Editing a minibinder against a Pseudoalteromonas tetratricopeptide repeat protein

The target is a tetratricopeptide repeat protein from Pseudoalteromonas.

Target sequence: MARVGRLYAKSSGREYPQDFDKARYWLDKAIEQGNTSAFYYYAKLYENGTFGKKDPVKAFEYYHQGAEAGNMTAMYFVYEGYRDGKGVAADQEKAQHVLDECAEKGGSLCSDLKRVLGNLNRNQ

Starting minibinder sequence: MSLSKEEEKEIEAYLNLFVFIQKGKGVDPEEAENEKRDVLKIIRNKEPGSKKLAKKYKKLVEEYFKNR

A model of the two together, with the target as the first chain:
Amino acid sequence: MARVGRLYAKSSGREYPQDFDKARYWLDKAIEQGNTSAFYYYAKLYENGTFGKKDPVKAFEYYHQGAEAGNMTAMYFVYEGYRDGKGVAADQEKAQHVLDECAEKGGSLCSDLKRVLGNLNRNQ
Amino acid sequence: MSLSKEEEKEIEAYLNLFVFIQKGKGVDPEEAENEKRDVLKIIRNKEPGSKKLAKKYKKLVEEYFKNR
Repeated sequence: MARVGRLYAKSSGREYPQDFDKARYWLDKAIEQGNTSAFYYYAKLYENGTFGKKDPVKAFEYYHQGAEAGNMTAMYFVYEGYRDGKGVAADQEKAQHVLDECAEKGGSLCSDLKRVLGNLNRNQ
Repeated sequence: MSLSKEEEKEIEAYLNLFVFIQKGKGVDPEEAENEKRDVLKIIRNKEPGSKKLAKKYKKLVEEYFKNR
């Protein structure tokens, strides 16, 4: 369902913009059924302006909901949003907190991300 | 010429992030997971070229996150 919504956004957003309602419908259904990736795809649609105008604040709100639901991709973009001030006021402490919380909750991919980011800091 | 057990555990972290990156690029999740599995098998079996292969995937992942 999230992939179907992504396909509608990719294939119709360039050629057939009237399919925005179909993208929303399938993403809403995916969210209803517990598919956390749908939050990430929704956020990308607002970030890219597929629904008309770019809306980085709504994009961040959807990334945040995806992160709260445990989606790793969404969490990366919440981290990036706080780090760079994308759709939210920049806040390095909140950025670090988001990453730490995910790893603390047993997200193995979040722990992997912390390890790699730590290695990059040591290696310049 | 083979990786230590600690190095094998570390490269698995990088391969998990490699799968994350590939899925974000639109690669079929099954293909991304299969590539991880194949690479891990080569490394865990200590096949020739395991260190070179591990270095390749570490660099791919680090380059992705270096500018993020």

None of these binders has been made or tested, so every structure and binding effect is a prediction.

Problem: What do Tyr14→Pro, Leu17→Thr and Lys66→Leu do to the starting binder?

Solution: They are expected to hurt badly. In the first helix, binder Tyr14 rests on target Val116 and hydrogen-bonds to Asn119, while binder Leu17 lies against target Asp112, Leu113 and Val116. Binder Lys66, in the third helix, only grazes target Leu120. The candidate has no reliable placement. Proline may distort the helix and threonine offers less nonpolar surface, but their effects cannot be separated. The start remains the parent sequence.

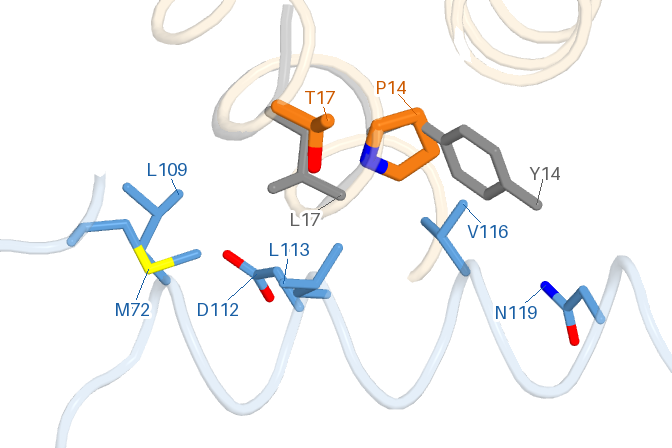
Leu17→Thr and Tyr14→Pro overlaid on the earlier pose near target Leu113, Val116 and Asn119, with old side chains gray, new ones orange and target residues blue. Dashes in these pictures mark polar contacts in a single prediction; the description keeps to bonds found in a majority of the models.

Problem: How does Leu17→His fare alone?

Solution: The modelled interaction gets much weaker. Binder Leu17 meets target Asp112, Leu113 and Val116, whereas the histidine version finds no dependable fit. A bulky polar ring probably suits this largely nonpolar patch poorly.

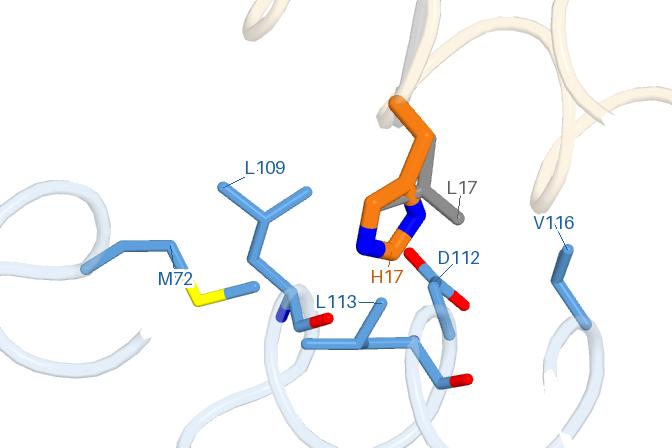
Leu17→His overlaid on the earlier pose beside target Asp112, Leu113 and Val116.

Problem: What follows from Ala13→Ser, Phe20→Glu and Phe65→Ile?

Solution: The predicted effect is negative. Binder Ser13 keeps alanine's contact with target Asp112 and adds hydrogen bonds to it and Arg115. Further along the first helix, Glu20 still meets target Met72 and Leu109 but loses Thr73. In the third helix, Ile65 trades target Leu113 for Leu120 and stays on Tyr76, adding a backbone hydrogen bond there.

Binder Arg68 gains contact with target Phe77, but loses its backbone bond to Arg83 and nears the like-charged Lys44. The new bonds apparently fail to offset the other changes, and the parent sequence stays.

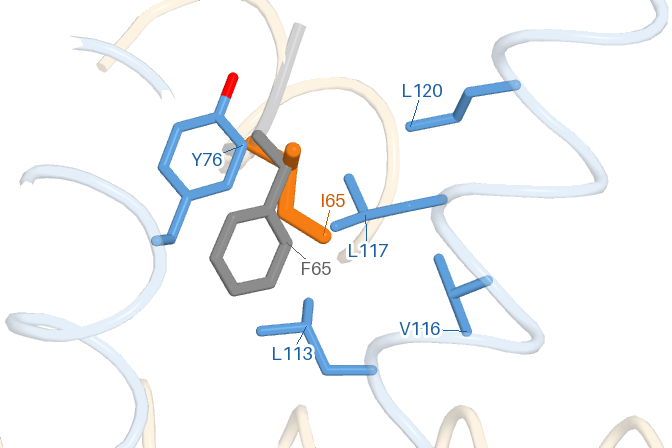
Phe65→Ile near target Tyr76, Leu113 and Leu120, with the old binder overlaid on the new pose.

Problem: What is the effect of Phe20→Pro?

Solution: It is expected to help, and this candidate becomes the parent sequence. Binder Pro20 keeps target Leu109 and exchanges Met72 and Thr73 for Tyr76. The binder shifts, so that its Lys23 forms a backbone hydrogen bond with target Lys44 and its Tyr64 bonds to target Glu80, while its Phe65 leaves Tyr76. Proline usually strains a helix, but here its compact ring may allow a better seating.

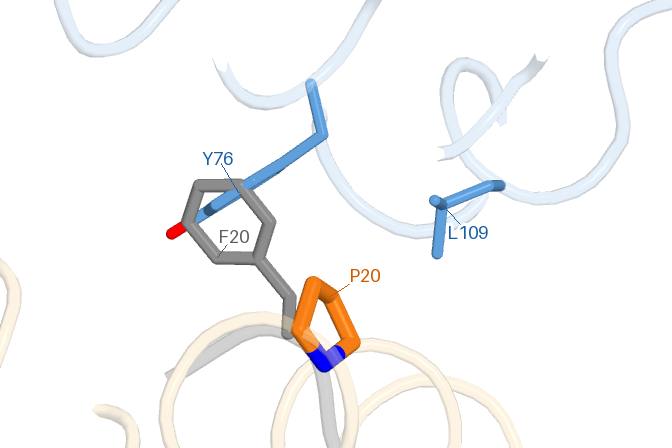
Phe20→Pro beside target Tyr76 and Leu109, with the old binder overlaid on the new pose.

Problem: How does the new parent sequence respond to Glu10→Tyr, Lys23→Leu and Asp28→Leu?

Solution: These edits are expected to reduce affinity sharply. Binder Glu10, in the first helix, makes a salt bridge with target Arg115 and a hydrogen bond to Asn119. Binder Lys23 has its backbone bond with target Lys44, and the loop residue Asp28 brushes target Arg6. With these charges removed, the binder's position becomes uncertain, plausibly in part because the salt bridge is gone.

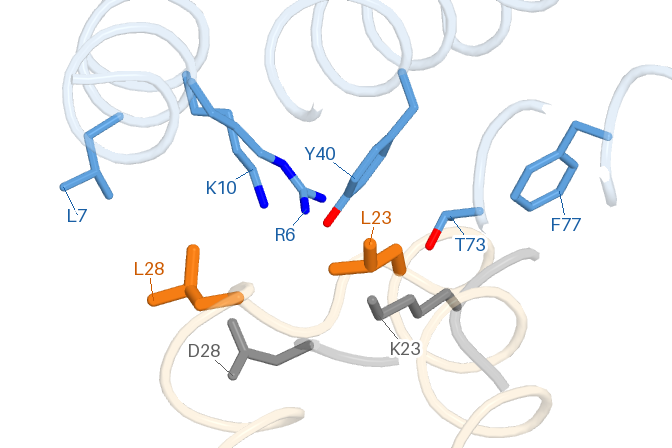
Lys23→Leu and Asp28→Leu with target Arg6, Lys10, Thr73 and Phe77.

Problem: What comes of Tyr14→Leu, Leu17→Ile and Glu30→Asp?

Solution: The predicted effect is strongly negative, and no trustworthy complex emerges. Leucine cannot reproduce binder Tyr14's side-chain hydrogen bonding near target Asn119, and isoleucine reshapes the residue lying on target Leu109, Leu113 and Val116. Binder Glu30, in the second helix, has no lasting contact, so suspicion falls mainly on the first-helix edits.

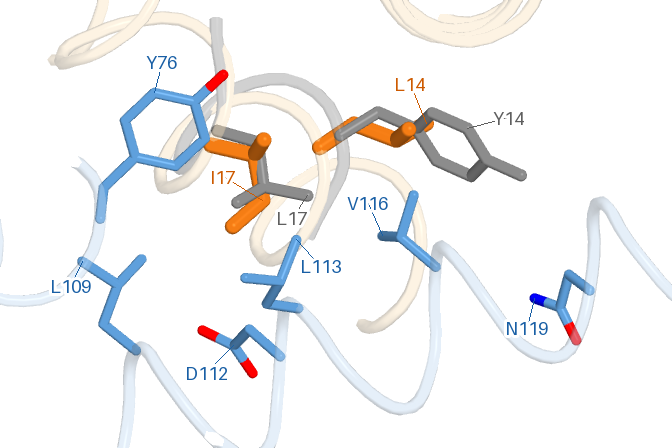
Leu17→Ile and Tyr14→Leu facing target Leu109, Leu113, Val116 and Asn119.

Problem: What happens with Glu10→Lys, Tyr14→Leu and Phe65→Ile?

Solution: The modelled interaction gets far weaker. Lysine puts a positive charge where binder Glu10 pairs with target Arg115, and position 14 again loses its hydroxyl. Isoleucine replaces binder Phe65, which lies on target Leu113 and Leu117 and has a backbone bond to Arg83. The candidate cannot be placed reliably, and any of these edits could contribute.

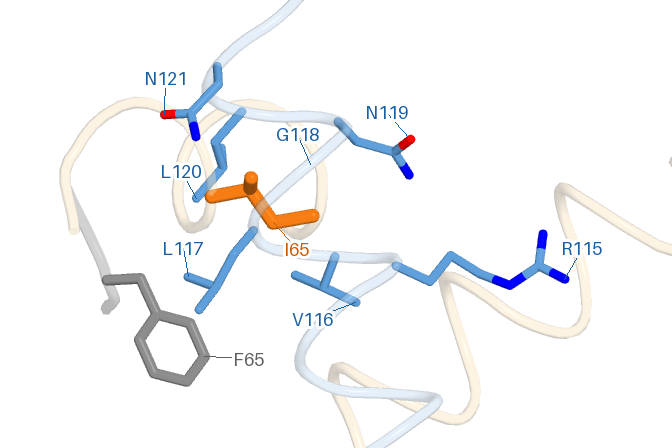
Phe65→Ile overlaid on the earlier pose near target Val116, Leu117 and Leu120.

Problem: How do Ala13→Ser and Asn16→Tyr fare together?

Solution: They are expected to hurt greatly. Both binder positions face target Asp112, alanine touching it and asparagine hydrogen-bonding to it, and the edited binder has no settled position. Ser13 is compatible with a bound pose in an earlier candidate, which hints that the bulky tyrosine is the larger problem.

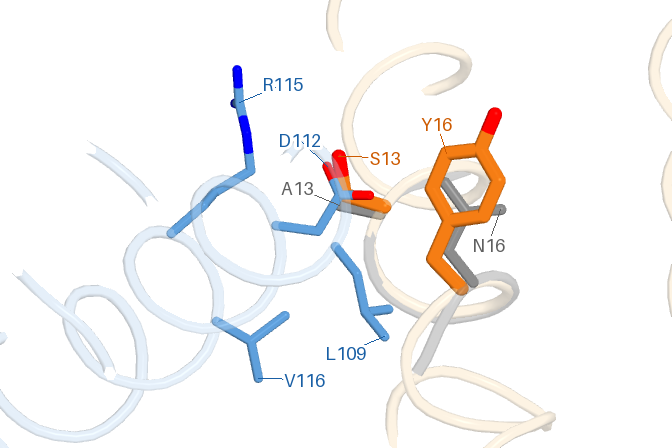
Ala13→Ser and Asn16→Tyr overlaid on the earlier pose around target Asp112 and Arg115.

Problem: What do Glu10→Leu and Tyr14→Thr do?

Solution: A large drop in affinity is predicted, with no credible bound arrangement. Leucine cannot form binder Glu10's polar links to target Arg115 and Asn119. Threonine is probably too short to cover target Val116 and reach Asn119 as binder Tyr14 does.

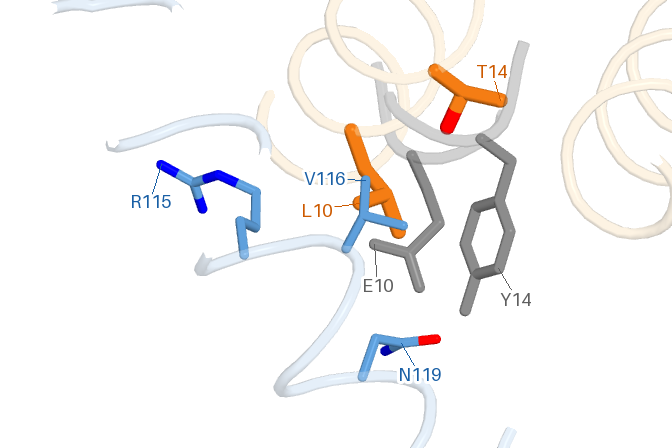
Glu10→Leu and Tyr14→Thr near target Arg115, Val116 and Asn119.

Problem: What about Glu10→Phe by itself?

Solution: Its predicted effect is severely negative. An aromatic ring can supply neither the salt bridge to target Arg115 nor the hydrogen bond to Asn119, and the binder loses its defined placement. As a lone edit, this is the clearest sign that this parent sequence depends on a polar, probably acidic, residue here.

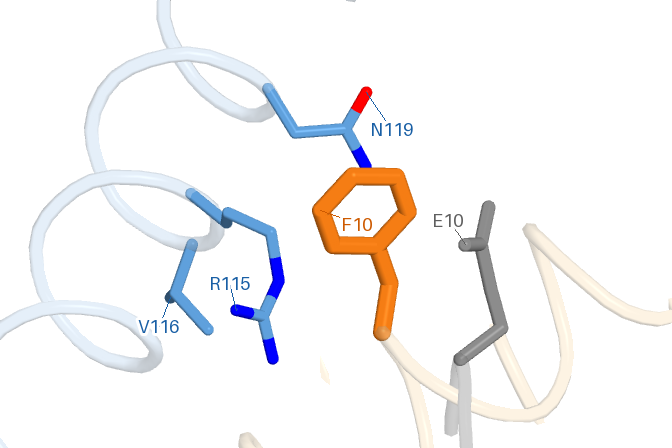
Glu10→Phe beside target Arg115, Val116 and Asn119.

Problem: Where do Ala13→Asn and Asp28→Ile lead?

Solution: The modelled interaction weakens greatly. Binder Ala13 sits against target Asp112, while binder Asp28 only skims target Arg6. Asparagine may crowd a spot suited to a small residue, although the candidate's pose is too uncertain to show this and the loop edit may also matter.

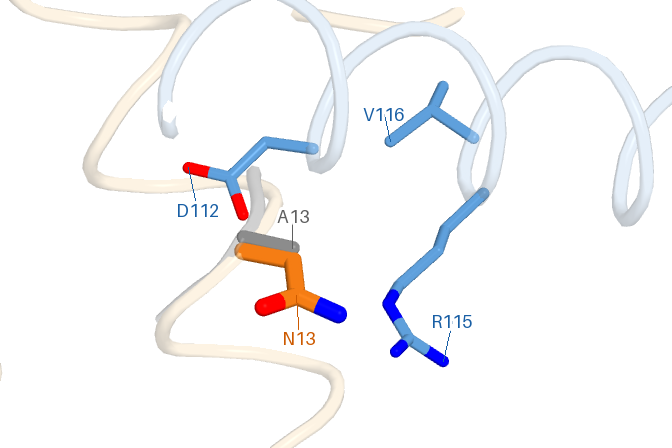
Ala13→Asn with target Asp112, Arg115 and Val116.

Problem: What results from Leu17→Val and Phe65→Leu?

Solution: The pair is expected to enhance affinity greatly, and both edits join Pro20 in the parent sequence. Binder Val17 touches target Asp112 and Leu113, where leucine touches Leu109, Leu113 and Val116. Binder Leu65 keeps the backbone bond to target Arg83 but moves from Leu113 and Leu117 to Leu120. Binder Lys23 gains a hydrogen bond to target Thr73. Smaller nonpolar side chains may let the helices settle more snugly, though neither edit can be credited alone.

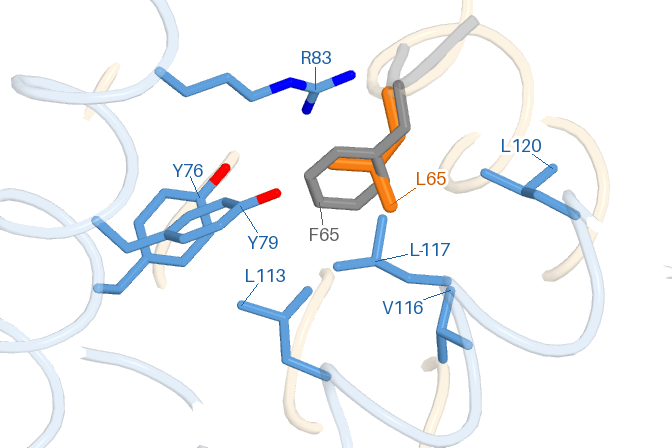
Phe65→Leu among target Arg83, Leu113, Leu117 and Leu120.

Problem: How does this parent sequence take Glu6→His, Ala13→Asp and Tyr14→Ala?

Solution: The combination is expected to hurt badly, and it yields no convincing complex. Histidine replaces binder Glu6, which now forms a salt bridge with target Arg115. Binder Asp13 would put a negative charge against target Asp112, and Ala14 lacks the ring and hydroxyl for target Val116 and Asn119. Each is a plausible cause.

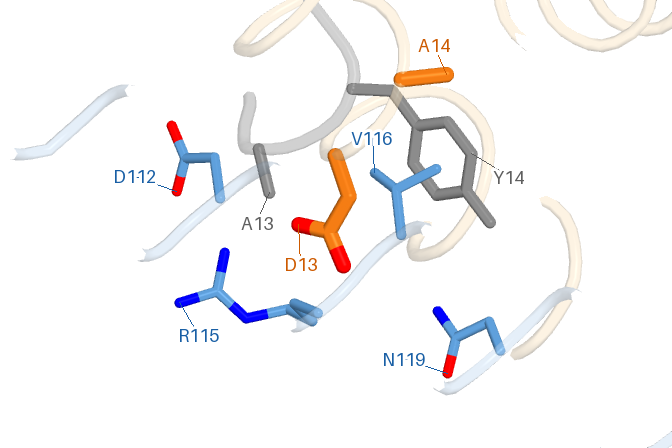
Ala13→Asp and Tyr14→Ala opposite target Asp112, Arg115, Val116 and Asn119.

Problem: What does Leu60→Ile do?

Solution: The predicted effect is about neutral, and the edit is not carried forward. Neither residue at this third-helix position holds a contact with the target, which probably explains why so conservative a swap matters little.

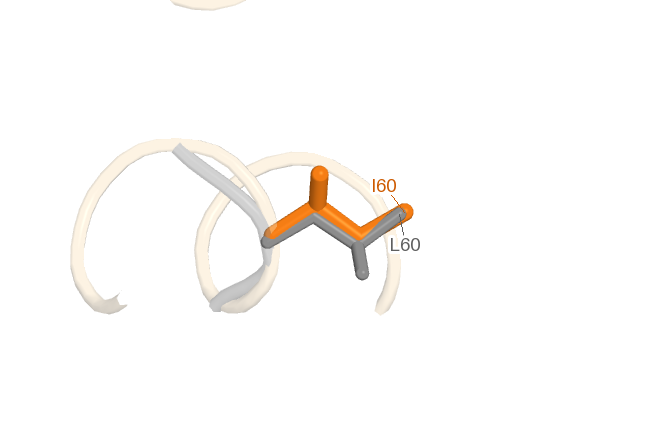
Leu60→Ile, with no target residue near enough to draw.

Problem: What is the effect of Asp28→Gln, Ile42→Thr and Leu65→Phe?

Solution: The modelled interaction gets stronger, and all three edits enter the parent sequence. Binder Asp28 by now has a salt bridge to target Arg6, which Gln28 gives up to lean on target Lys10. Binder position 42, in the second helix, has no persistent contact either way. The restored Phe65 loses the backbone bond to target Arg83 but spreads over Leu113, Val116 and Leu117 as well as Leu120. That broader nonpolar cover may explain the gain, but it is not isolated from the other edits.

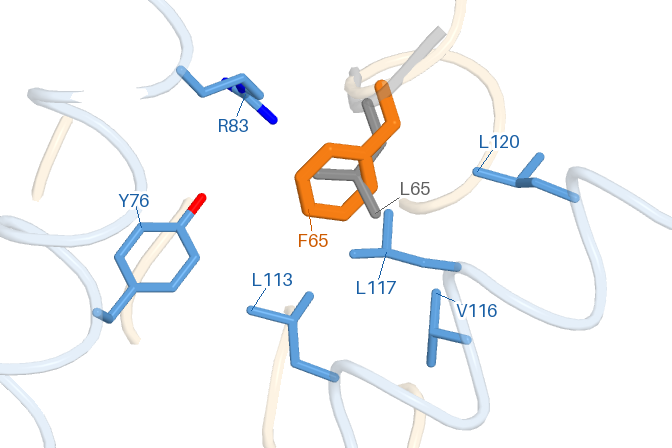
Leu65→Phe among target Leu113, Val116, Leu117 and Leu120.

Problem: How do Pro29→Leu and Glu62→Phe fare?

Solution: They are expected to reduce affinity steeply. Binder Pro29, at the start of the second helix, nestles against target Tyr40 and Tyr41, whereas leucine only grazes Arg6 and Tyr41. Binder position 62 meets target Leu120 either way. Although binder Val17 gains target Val116, binder Gln28, Phe65 and Lys66 lose their respective contacts with target Lys10, Val116 and Leu120. Proline's rigid ring may both fit the tyrosines and steady the neighboring loop, though Phe62 could share the blame.

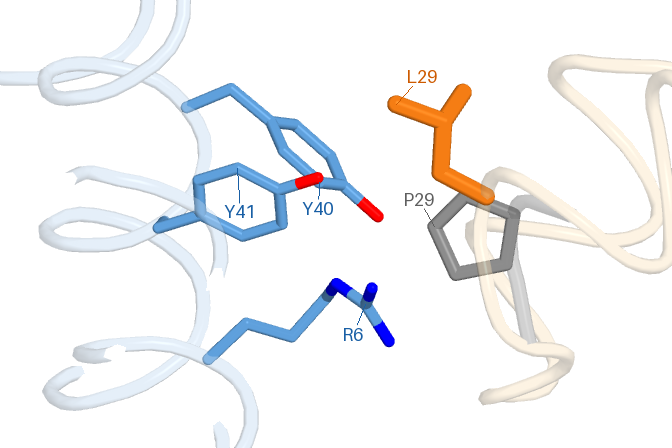
Pro29→Leu near target Arg6, Tyr40 and Tyr41.

Problem: What follows from Tyr14→Phe, Glu30→Met and Lys66→Arg?

Solution: The predicted effect is strongly negative, and the binder's placement becomes unreliable. Phenylalanine retains a ring for target Val116 but lacks the hydroxyl for Asn119. Methionine removes the salt bridge that binder Glu30 now makes with target Arg3, and arginine alters a side chain resting on target Leu120. The lost polar links seem the likeliest causes, and the parent sequence stands.

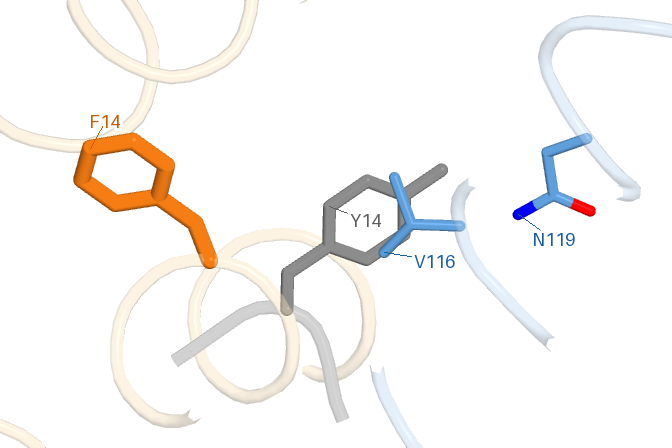
Tyr14→Phe beside target Val116 and Asn119.

The best design carries Leu17→Val, Phe20→Pro, Asp28→Gln and Ile42→Thr, with Phe65 restored. Its modelled interaction is far stronger than the starting binder's, and its interface is predicted with confidence.

Final sequence: MSLSKEEEKEIEAYLNVFVPIQKGKGVQPEEAENEKRDVLKTIRNKEPGSKKLAKKYKKLVEEYFKNR

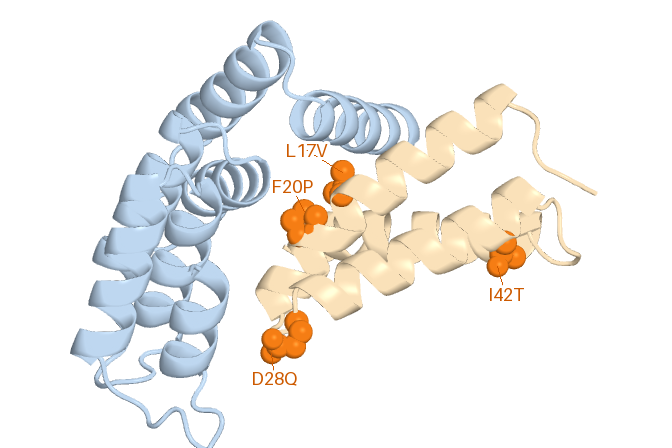
The whole final complex, with the target pale blue, the binder pale orange and side chains that differ from the start as orange spheres.

The predictions favor nonpolar cover of the target helix running from Leu109 to Leu120. On the binder, that means compact Val17 against target Leu113, Pro20 against target Tyr76 and Leu109, and a large hydrophobic residue at 65, phenylalanine in the best design. They also favor a small residue at binder position 13 and asparagine at 16, both facing target Asp112, and tyrosine at 14 for target Val116 and Asn119. Every candidate replacing Tyr14 fares far worse, though always with other edits present.

Around this core, the favored design pairs binder Lys23 with target Lys44, Thr73 and Phe77, binder Pro29 with target Tyr40 and Tyr41, binder Glu30 with target Arg3, and binder Tyr64 with target Glu80. Binder Glu10 also looks worth keeping, although its links to target Arg115 and Asn119 are not among the final contacts. The predictions argue against histidine at 17, added bulk or negative charge facing target Asp112, and stripping away the glutamates that pair with the target's arginines.